The target is an Invasion associated locus B family protein from Xanthobacter; the chain used here may be one domain of it.

Target sequence: MRFWGIAIVAAAVMAAGAAEAGKQTNTQFRAFGQWKVETVLDDGKFFLCRGVTKTSGGIVGLLYYPNGKWAIAFPDLSLKPGSKVSGSLEIGKASQPVELVASQPGVRERVFITDDVLNALRQGGRVSLKIAGKSFDWDMTDAGQAIGAVQDCWTAGKKIGG

Starting binder, a 73-residue minibinder: MEDLIEKAYSYLRSQGNIVLKEYLLEASDNIYNLVLKAKDKKTGDENYHAFKLDVKTREVKYVSKFLPEPPIF

In silico complex, binder last:
Amino acid sequence: MRFWGIAIVAAAVMAAGAAEAGKQTNTQFRAFGQWKVETVLDDGKFFLCRGVTKTSGGIVGLLYYPNGKWAIAFPDLSLKPGSKVSGSLEIGKASQPVELVASQPGVRERVFITDDVLNALRQGGRVSLKIAGKSFDWDMTDAGQAIGAVQDCWTAGKKIGG
Amino acid sequence: MEDLIEKAYSYLRSQGNIVLKEYLLEASDNIYNLVLKAKDKKTGDENYHAFKLDVKTREVKYVSKFLPEPPIF
Repeated sequence: MRFWGIAIVAAAVMAAGAAEAGKQTNTQFRAFGQWKVETVLDDGKFFLCRGVTKTSGGIVGLLYYPNGKWAIAFPDLSLKPGSKVSGSLEIGKASQPVELVASQPGVRERVFITDDVLNALRQGGRVSLKIAGKSFDWDMTDAGQAIGAVQDCWTAGKKIGG
Repeated sequence: MEDLIEKAYSYLRSQGNIVLKEYLLEASDNIYNLVLKAKDKKTGDENYHAFKLDVKTREVKYVSKFLPEPPIF
């Protein structure tokens, strides 16, 4: 029982502010094929919806942000942190330039996509990224269904009260 | 996985930090990227700290430290 008193004092001090780290959490909204659509909560409040797809080249994300823009989050691109790199993102007949400053390891690179790329994604297919002398290709079959599911997730998420 | 996350918190706290925000994302099968925003108690500096969690091997690896940026993209 002697250590119980010390533990209580330590636990009380640690709980005194009721301060826990904030959390961004993900809950599944829908799954189909290789896709999972998730509701993202920021400290319990609705933040955004995203689709993630497991491809042979890694997990690719398709994100719809509170500002109404869409983004693709890439798997690990193995870029030198801090380097400024340029490239192109292509699907079907649509393409867009990609410019980014490479993030530190452990953070996914992502780019906001144009309406033309988004519209091409609705038809699905392979997405190609050429950047920093590297080439990447991902199977984004059923991306159109994922876009719809992300929008449904957004409609449901607004009702959570965030 | 919660035990792996707690190891990362313990590491940062042992270095004199207060952990402010947690971000956890699946990177690949069995691998998760954990990012903790933390404040250095001595300097007040806030930084993100990236860890890689391997749920198969039960390894927690410190990967990088970087200045905080809004995670809104």

The structures and binding effects described here, though plausible, are all computed predictions, not measurements.

## Step 1: Ser10 to Ala

Ser10 to Ala may render the binder, relative to the running best (here the starting design), about equally potent at binding the target, by prediction. Ser10 sits on the binder's helix 1 and has no steady contact with the target; neither does Ala10. With no contact made or lost, a flat result is unsurprising. The starting design remains the running best.

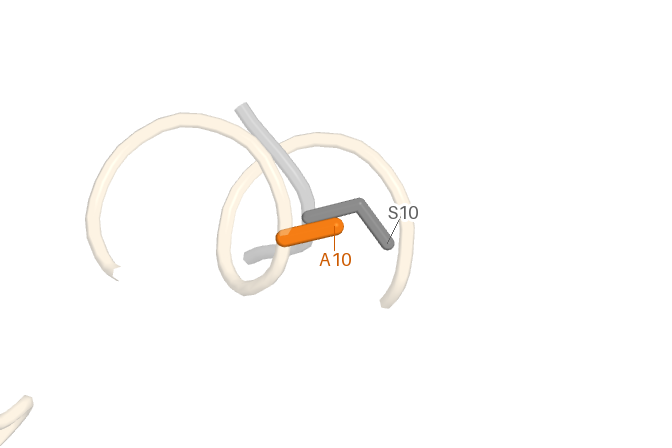
Ser10 to Ala, with the old side chain in gray and the new one in orange; no target residue (these are blue throughout) is close enough to be drawn. Only one of the repeated predictions is pictured each time, with dashes for its possible hydrogen bonds; only those that persist from model to model count as bonds in the text.

## Step 2: Ala27 to Met and Ser64 to Phe

Taken together, Ala27 to Met and Ser64 to Phe appear to disfavor binding strongly, according to the prediction. In the running best, Ala27 on strand 1 just grazes the target's Ile59, while the side chain of Ser64 on strand 4 hydrogen-bonds to the backbone of the target's Pro105. The double variant gives no reliable model of the complex, so its new contacts can't be read. Phe64 has no polar group to replace the serine's hydrogen bond, which may contribute, but the edits aren't separated. The starting design stays.

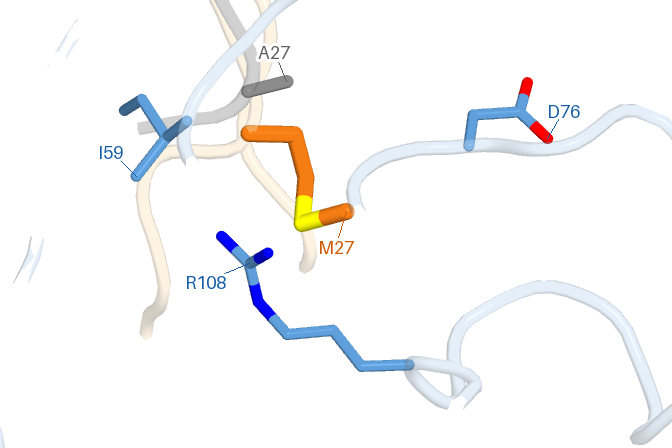
Ala27 to Met, shown with the target's Ile59, Asp76 and Arg108.

## Step 3: Leu25 to Phe and Asn33 to Ala

What Leu25 to Phe and Asn33 to Ala do, basically, is reduce predicted binding by a wide margin. Leu25, on strand 1, lies against the target's Arg50, and Asn33, on strand 2, lies against the target's Gly106. Once again the variant yields no trustworthy bound model. The old contacts alone don't explain so large a drop, or say which edit matters more. The starting design is still the running best.

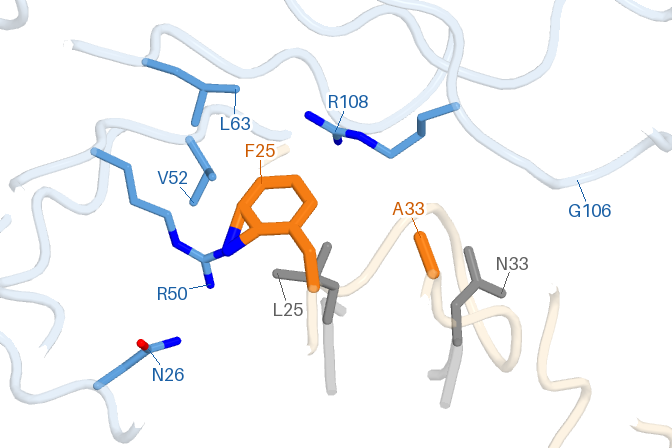
Leu25 to Phe and Asn33 to Ala, with target residues including Asn26, Arg50 and Gly106.

## Step 4: Leu25 to Asn

Following Leu25 to Asn, the modelled binder–target complex shows improved binding. The greasy Leu25 only rests against the target's Arg50; Asn25 hydrogen-bonds to both Arg50 and the target's Asn26. A polar side chain probably suits these two polar neighbors better than a hydrocarbon one. Because this edit is made alone, the predicted gain belongs to it. The Asn25 design becomes the running best.

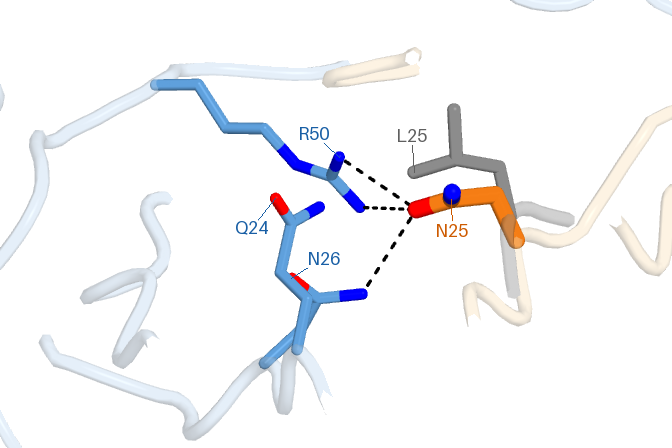
Leu25 to Asn beside the target's Gln24, Asn26 and Arg50.

## Step 5: Val19 to Ile and Ala50 to Leu

The Val19 to Ile, Ala50 to Leu variant, set against the running best, is predicted to be a weaker binder of the target. On strand 1, Val19 touches the target's Ala21 lightly, and Ile19 makes fuller contact. On strand 3, Ala50 skims the target's Pro105 and Gly106, while Leu50 sits firmly against Gly106. Asn33 also gains a hydrogen bond to the backbone of Gly106. Elsewhere there are losses at the target's Pro105: Val63 no longer rests on it, and Ser64 no longer hydrogen-bonds to its backbone. Those losses may outweigh the gains. The Asn25 design is kept.

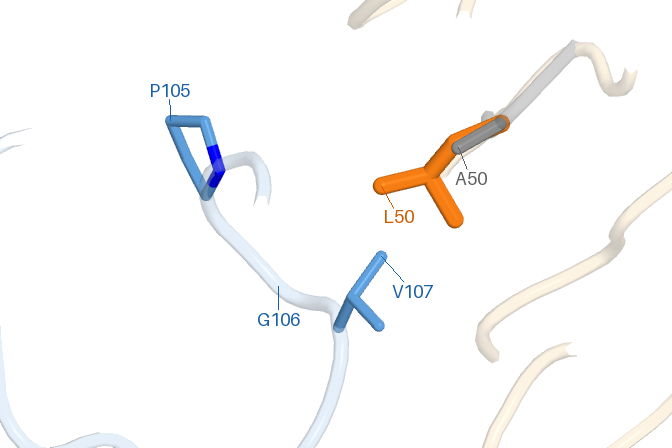
Ala50 to Leu near the target's Pro105, Gly106 and Val107.

## Step 6: Glu6 to Ala and Val19 to Ile

Following Glu6 to Ala and Val19 to Ile, the target is predicted to be bound about as well as by the running best. Glu6, on helix 1, has no steady target contact before or after the edit. Ile19 again settles more fully against the target's Ala21 than Val19 does. The slightly larger side chain brings no visible benefit here, perhaps because alanine offers little surface to cover. The Asn25 design is retained.

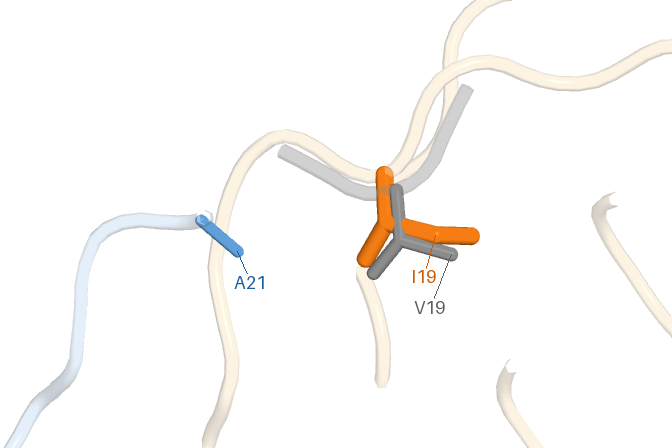
Val19 to Ile against the target's Ala21.

## Step 7: Tyr23 to Met and Leu24 to Asn

Tyr23 to Met and Leu24 to Asn may together render the binder, relative to the running best, far less potent at binding the target, by prediction. Both residues are on strand 1. Tyr23 lies against the target's Gln24, and the backbone of Leu24 hydrogen-bonds to the target's Asn26. The variant has no dependable bound model. Since the Leu24 contact comes from the backbone, a changed side chain doesn't obviously remove it, and the contacts leave the cause open. The Asn25 design stays in place.

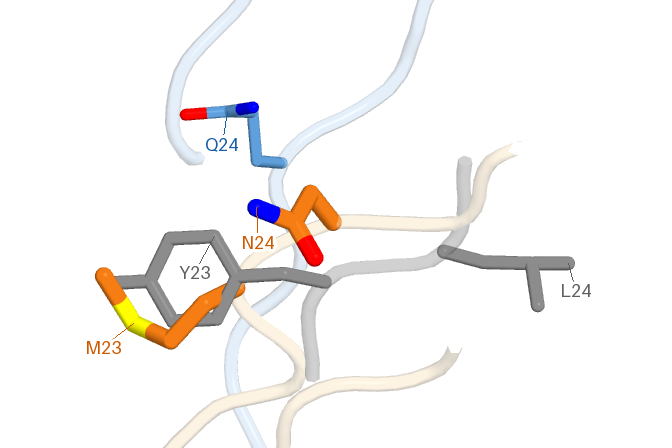
Tyr23 to Met and Leu24 to Asn, the variant laid onto the earlier design's pose, with the target's Gln24.

## Step 8: Asn33 to Asp, Tyr48 to Asn and Ala50 to Leu

Taken together, Asn33 to Asp, Tyr48 to Asn and Ala50 to Leu appear to favor binding, according to the prediction. Asp33 trades Asn33's contact with the target's Gly106 for a salt bridge with the target's Arg108, a natural match of opposite charges. Leu50 covers the target's Gly106 and Val107. Residue 48, on strand 3, has no steady contact either way. In the C-terminal loop, Ile72 now meets the target's Ala73 and Arg110, and Phe73 reaches Ile59. Leu50 also appears in step 5's weaker variant, so its value seems to depend on its surroundings. All three edits carry forward with Asn25.

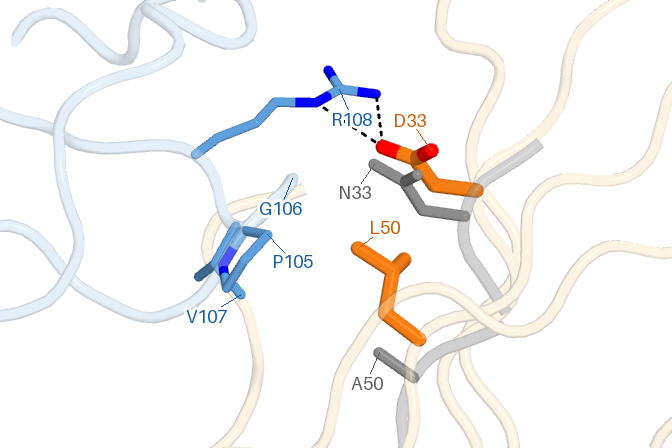
Asn33 to Asp and Ala50 to Leu, with the target's Pro105, Gly106, Val107 and Arg108.

## Step 9: Tyr23 to Met, Ile72 to Val and Phe73 to Leu

What Tyr23 to Met, Ile72 to Val and Phe73 to Leu do, basically, is reduce predicted binding greatly. Met23 still lies against the target's Gln24. Val72 keeps Arg110 but loses the target's Ala73 and Glu109. Phe73 touches six target residues, among them Arg50, Ile59 and Ala73, and its backbone hydrogen-bonds to Arg108; Leu73 keeps only Arg50. Glu26 also loses its backbone hydrogen bond to Arg108, while Ser64 gains contact with Gln104. The smaller side chains in the loop probably cover less of the target, though the edits come as a set. The step 8 design remains the running best.

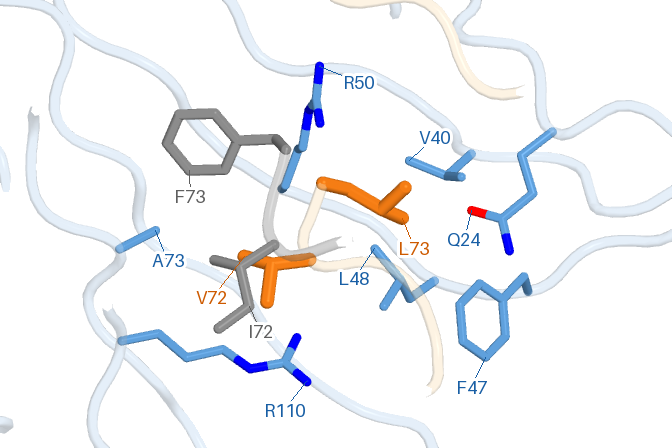
Ile72 to Val and Phe73 to Leu, with target residues including Arg50, Ala73 and Arg110.

## Step 10: Ser28 to Ala and Ile72 to Tyr

Following Ser28 to Ala and Ile72 to Tyr, the modelled binder–target complex shows improved binding. Ala28, on strand 1, grazes the target's Ile59, where Ser28 has no steady contact. Tyr72 gives up Ile72's contact with the target's Ala73 but still covers Glu109 and Arg110, and adds a hydrogen bond to Arg110. Tyrosine can offer both a broad aromatic face and a polar group, which plausibly suits this charged patch. Val19 also sits more firmly on Ala21. The edits aren't separated, and both are carried forward.

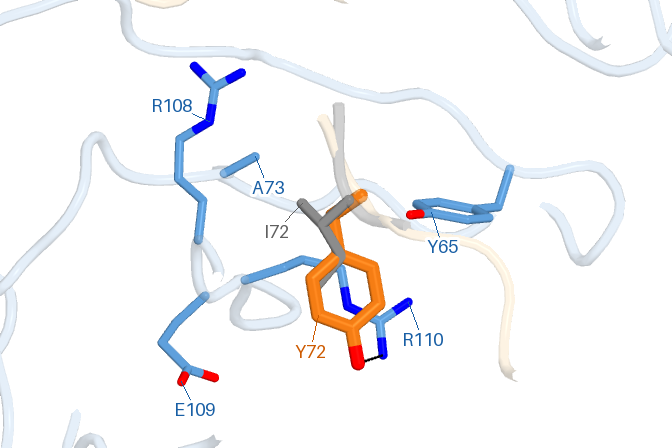
Ile72 to Tyr, with target residues including Ala73, Glu109 and Arg110.

## Step 11: Arg58 to Gly, Tyr72 to Val and Phe73 to Leu

The Arg58 to Gly, Tyr72 to Val, Phe73 to Leu variant, set against the running best, is predicted to be a weaker binder of the target. Residue 58, on strand 4, makes no steady contact before or after. Val72 leaves the target's Glu109 and Arg110 and rests on Phe47 instead. Phe73, which covers Val52, Ile59, Val60, Gly61, Ala73 and Arg108 of the target, gives way to a Leu73 with no steady contact. Losing aromatic surface at both loop positions is a likely reason. The step 10 design stays.

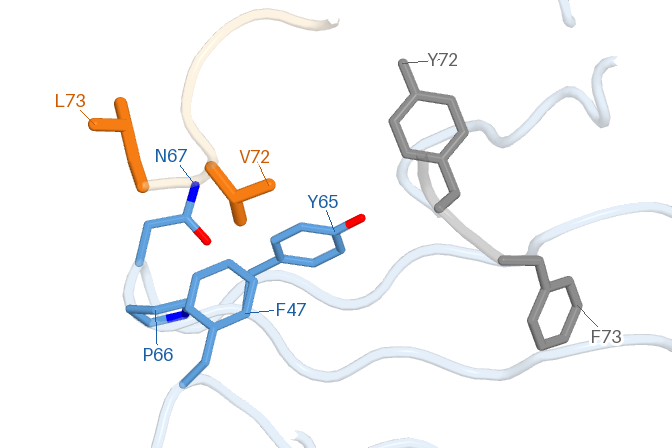
Tyr72 to Val and Phe73 to Leu, the old binder laid onto the new pose, with target residues including Phe47 and Tyr65.

## Step 12: Glu22 to Lys, Glu26 to Lys and Ser64 to His

Following Glu22 to Lys, Glu26 to Lys and Ser64 to His, the target is predicted to be bound far worse than by the running best. Glu22 pairs backbone to backbone with the target's Gly22 and Gln24, and lies against Lys23. Glu26 forms a salt bridge with the target's Lys54, touches Ile59, and hydrogen-bonds through its backbone to Arg108. Ser64 contacts Pro105 and hydrogen-bonds to its backbone. No convincing bound model emerges for the variant. Putting lysines near the target's own lysines likely invites repulsion. The step 10 design holds.

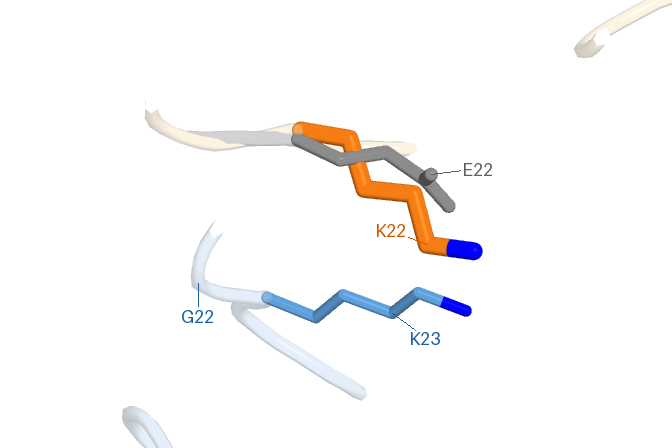
Glu22 to Lys, the variant laid onto the earlier design's pose, with the target's Gly22 and Lys23.

## Step 13: Val19 to Ala, Tyr23 to His and Ala28 to Val

Val19 to Ala, Tyr23 to His and Ala28 to Val may together render the binder, relative to the running best, less potent at binding the target, by prediction. Ala19 only brushes the target's Ala21. His23 still lies against Gln24 and adds hydrogen bonds to Gln24 and Asn26, while Val28 loses the light touch on Ile59. Lys21 and Pro71 gain contact with Gln24, and Val63 with Pro105. However, Glu26 leaves Ile59, and two salt bridges vanish: Asp29 with Lys54 and Asp33 with Arg108. Those lost charge pairs may outweigh the gains. The step 10 design is kept.

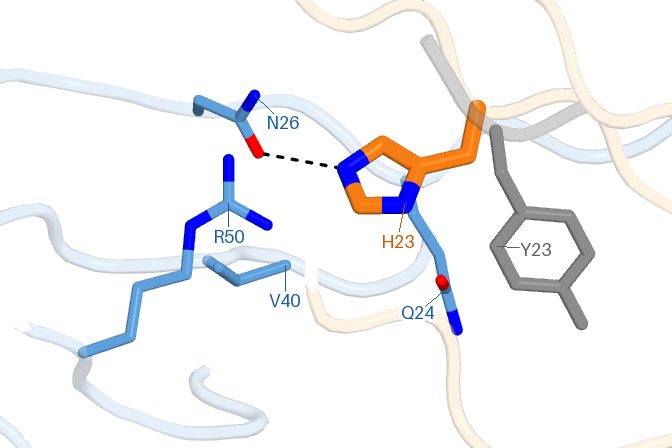
Tyr23 to His, with the target's Gln24, Asn26, Val40 and Arg50.

## Step 14: Glu22 to Tyr and Tyr72 to Arg

Taken together, Glu22 to Tyr and Tyr72 to Arg appear to disfavor binding strongly, according to the prediction. Glu22 offers its backbone pairing and its contact with the target's Lys23; Tyr72 covers Glu109 and Arg110 and hydrogen-bonds to Arg110. The variant lacks a credible bound model. Arg72 would bring positive charge toward the target's Arg110, a plausible handicap, but neither edit is tested alone. The step 10 design stays.

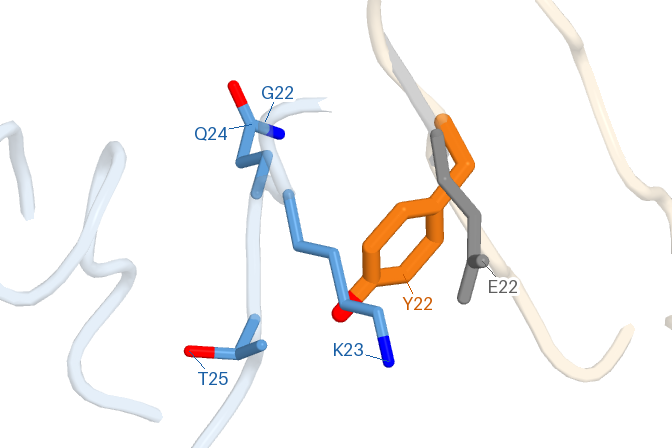
Glu22 to Tyr, the variant laid onto the earlier design's pose, with the target's Gly22, Lys23, Gln24 and Thr25.

## Step 15: Glu22 to Val, Glu26 to Leu and Phe66 to Tyr

What Glu22 to Val, Glu26 to Leu and Phe66 to Tyr do, basically, is reduce predicted binding severely. Val22 keeps the backbone pairing with the target's Gly22 and Gln24 but loses Lys23. Leu26 keeps its backbone hydrogen bond to Arg108 but loses the salt bridge with Lys54 and the contact with Ile59. Tyr66, on strand 4, still covers Gln104 and Val107, as Phe66 does. The whole pose shifts: Tyr9 leaves Ala21, Lys21 leaves Lys23, and Tyr72 swaps Glu109 for Phe47 and Tyr65. Removing two acids that face target lysines is a likely factor. The step 10 design remains.

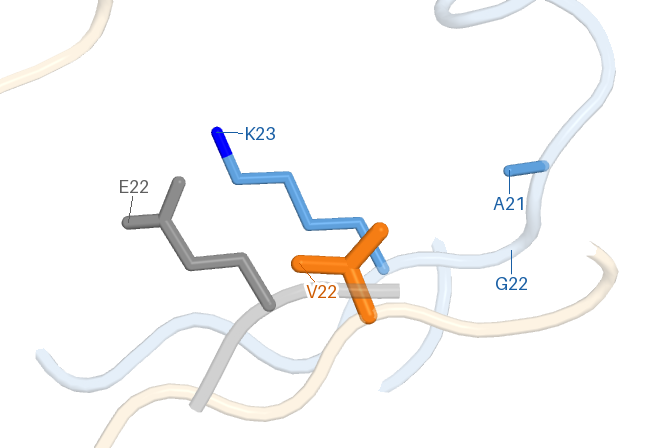
Glu22 to Val, with the target's Ala21, Gly22 and Lys23.

## Step 16: Leu20 to Gly and Glu26 to Asp

Following Leu20 to Gly and Glu26 to Asp, the modelled binder–target complex shows impaired binding. Gly20, on strand 1, keeps Leu20's backbone pairing with the target's Gly22. Asp26 keeps the backbone hydrogen bond to Arg108, but its salt bridge moves from Lys54 to Lys36 and its contact with Ile59 disappears. Tyr72 also loses its hydrogen bond to Arg110. Aspartate has the same charge as glutamate but is shorter, which may explain the lost contact. The step 10 design is not displaced.

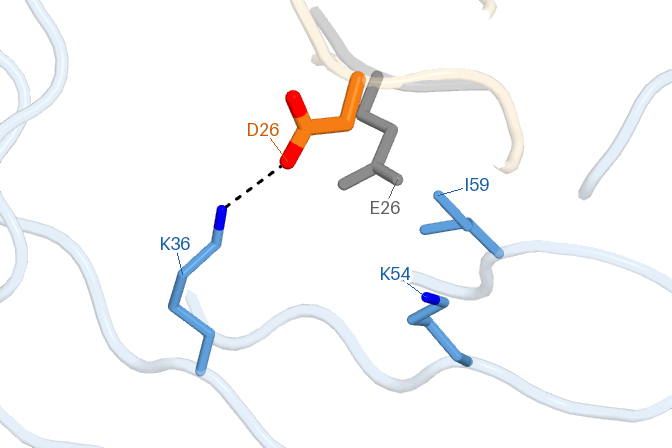
Glu26 to Asp, with the target's Lys36, Lys54 and Ile59.

## The best design

The overall best is the step 10 design, predicted to bind far better than the start. It carries Asn25, Ala28, Asp33, Asn48, Leu50 and Tyr72.

Final binder: MEDLIEKAYSYLRSQGNIVLKEYLNEAADNIYDLVLKAKDKKTGDENNHLFKLDVKTREVKYVSKFLPEPPYF

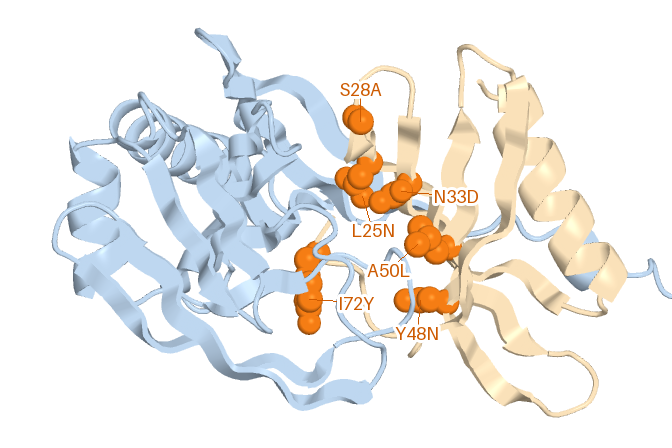
The whole final complex, with the target in pale blue, the binder in pale orange, and side chains that differ from the start as orange spheres.

## What this target wants from a binder

The predictions favor a strand 1 that pairs with the target's edge, with side chains matched to what they face. Position 25 gives the clearest lesson: polar Asn, tested alone, improves on Leu beside the target's Asn26 and Arg50. Acids suit positions 22 and 26, near Lys23 and Lys54. Every replacement tried there falls in a weaker variant, including the shorter Asp at 26, though always alongside other edits. Asp33, facing Arg108, arrives in a favorable set.

In the C-terminal loop, the predictions favor aromatic residues: Tyr at 72, over Glu109 and Arg110, and Phe at 73, over a largely nonpolar patch. Val at 72 and Leu at 73 appear only in weaker variants, as does Arg at 72. Small, polar Ser64 is worth keeping for its hydrogen bond to Pro105's backbone, since both bulkier replacements come in much weaker sets. Tyr23 also looks best left alone, with the same doubt about combined edits.

Leu50 is conditional, appearing in one weaker set and one stronger one. Position 19 tolerates Val or Ile, and position 10, away from the target, tolerates Ala. The main things to avoid are positive charge facing the target's lysines and arginines, and shrinking the aromatic loop.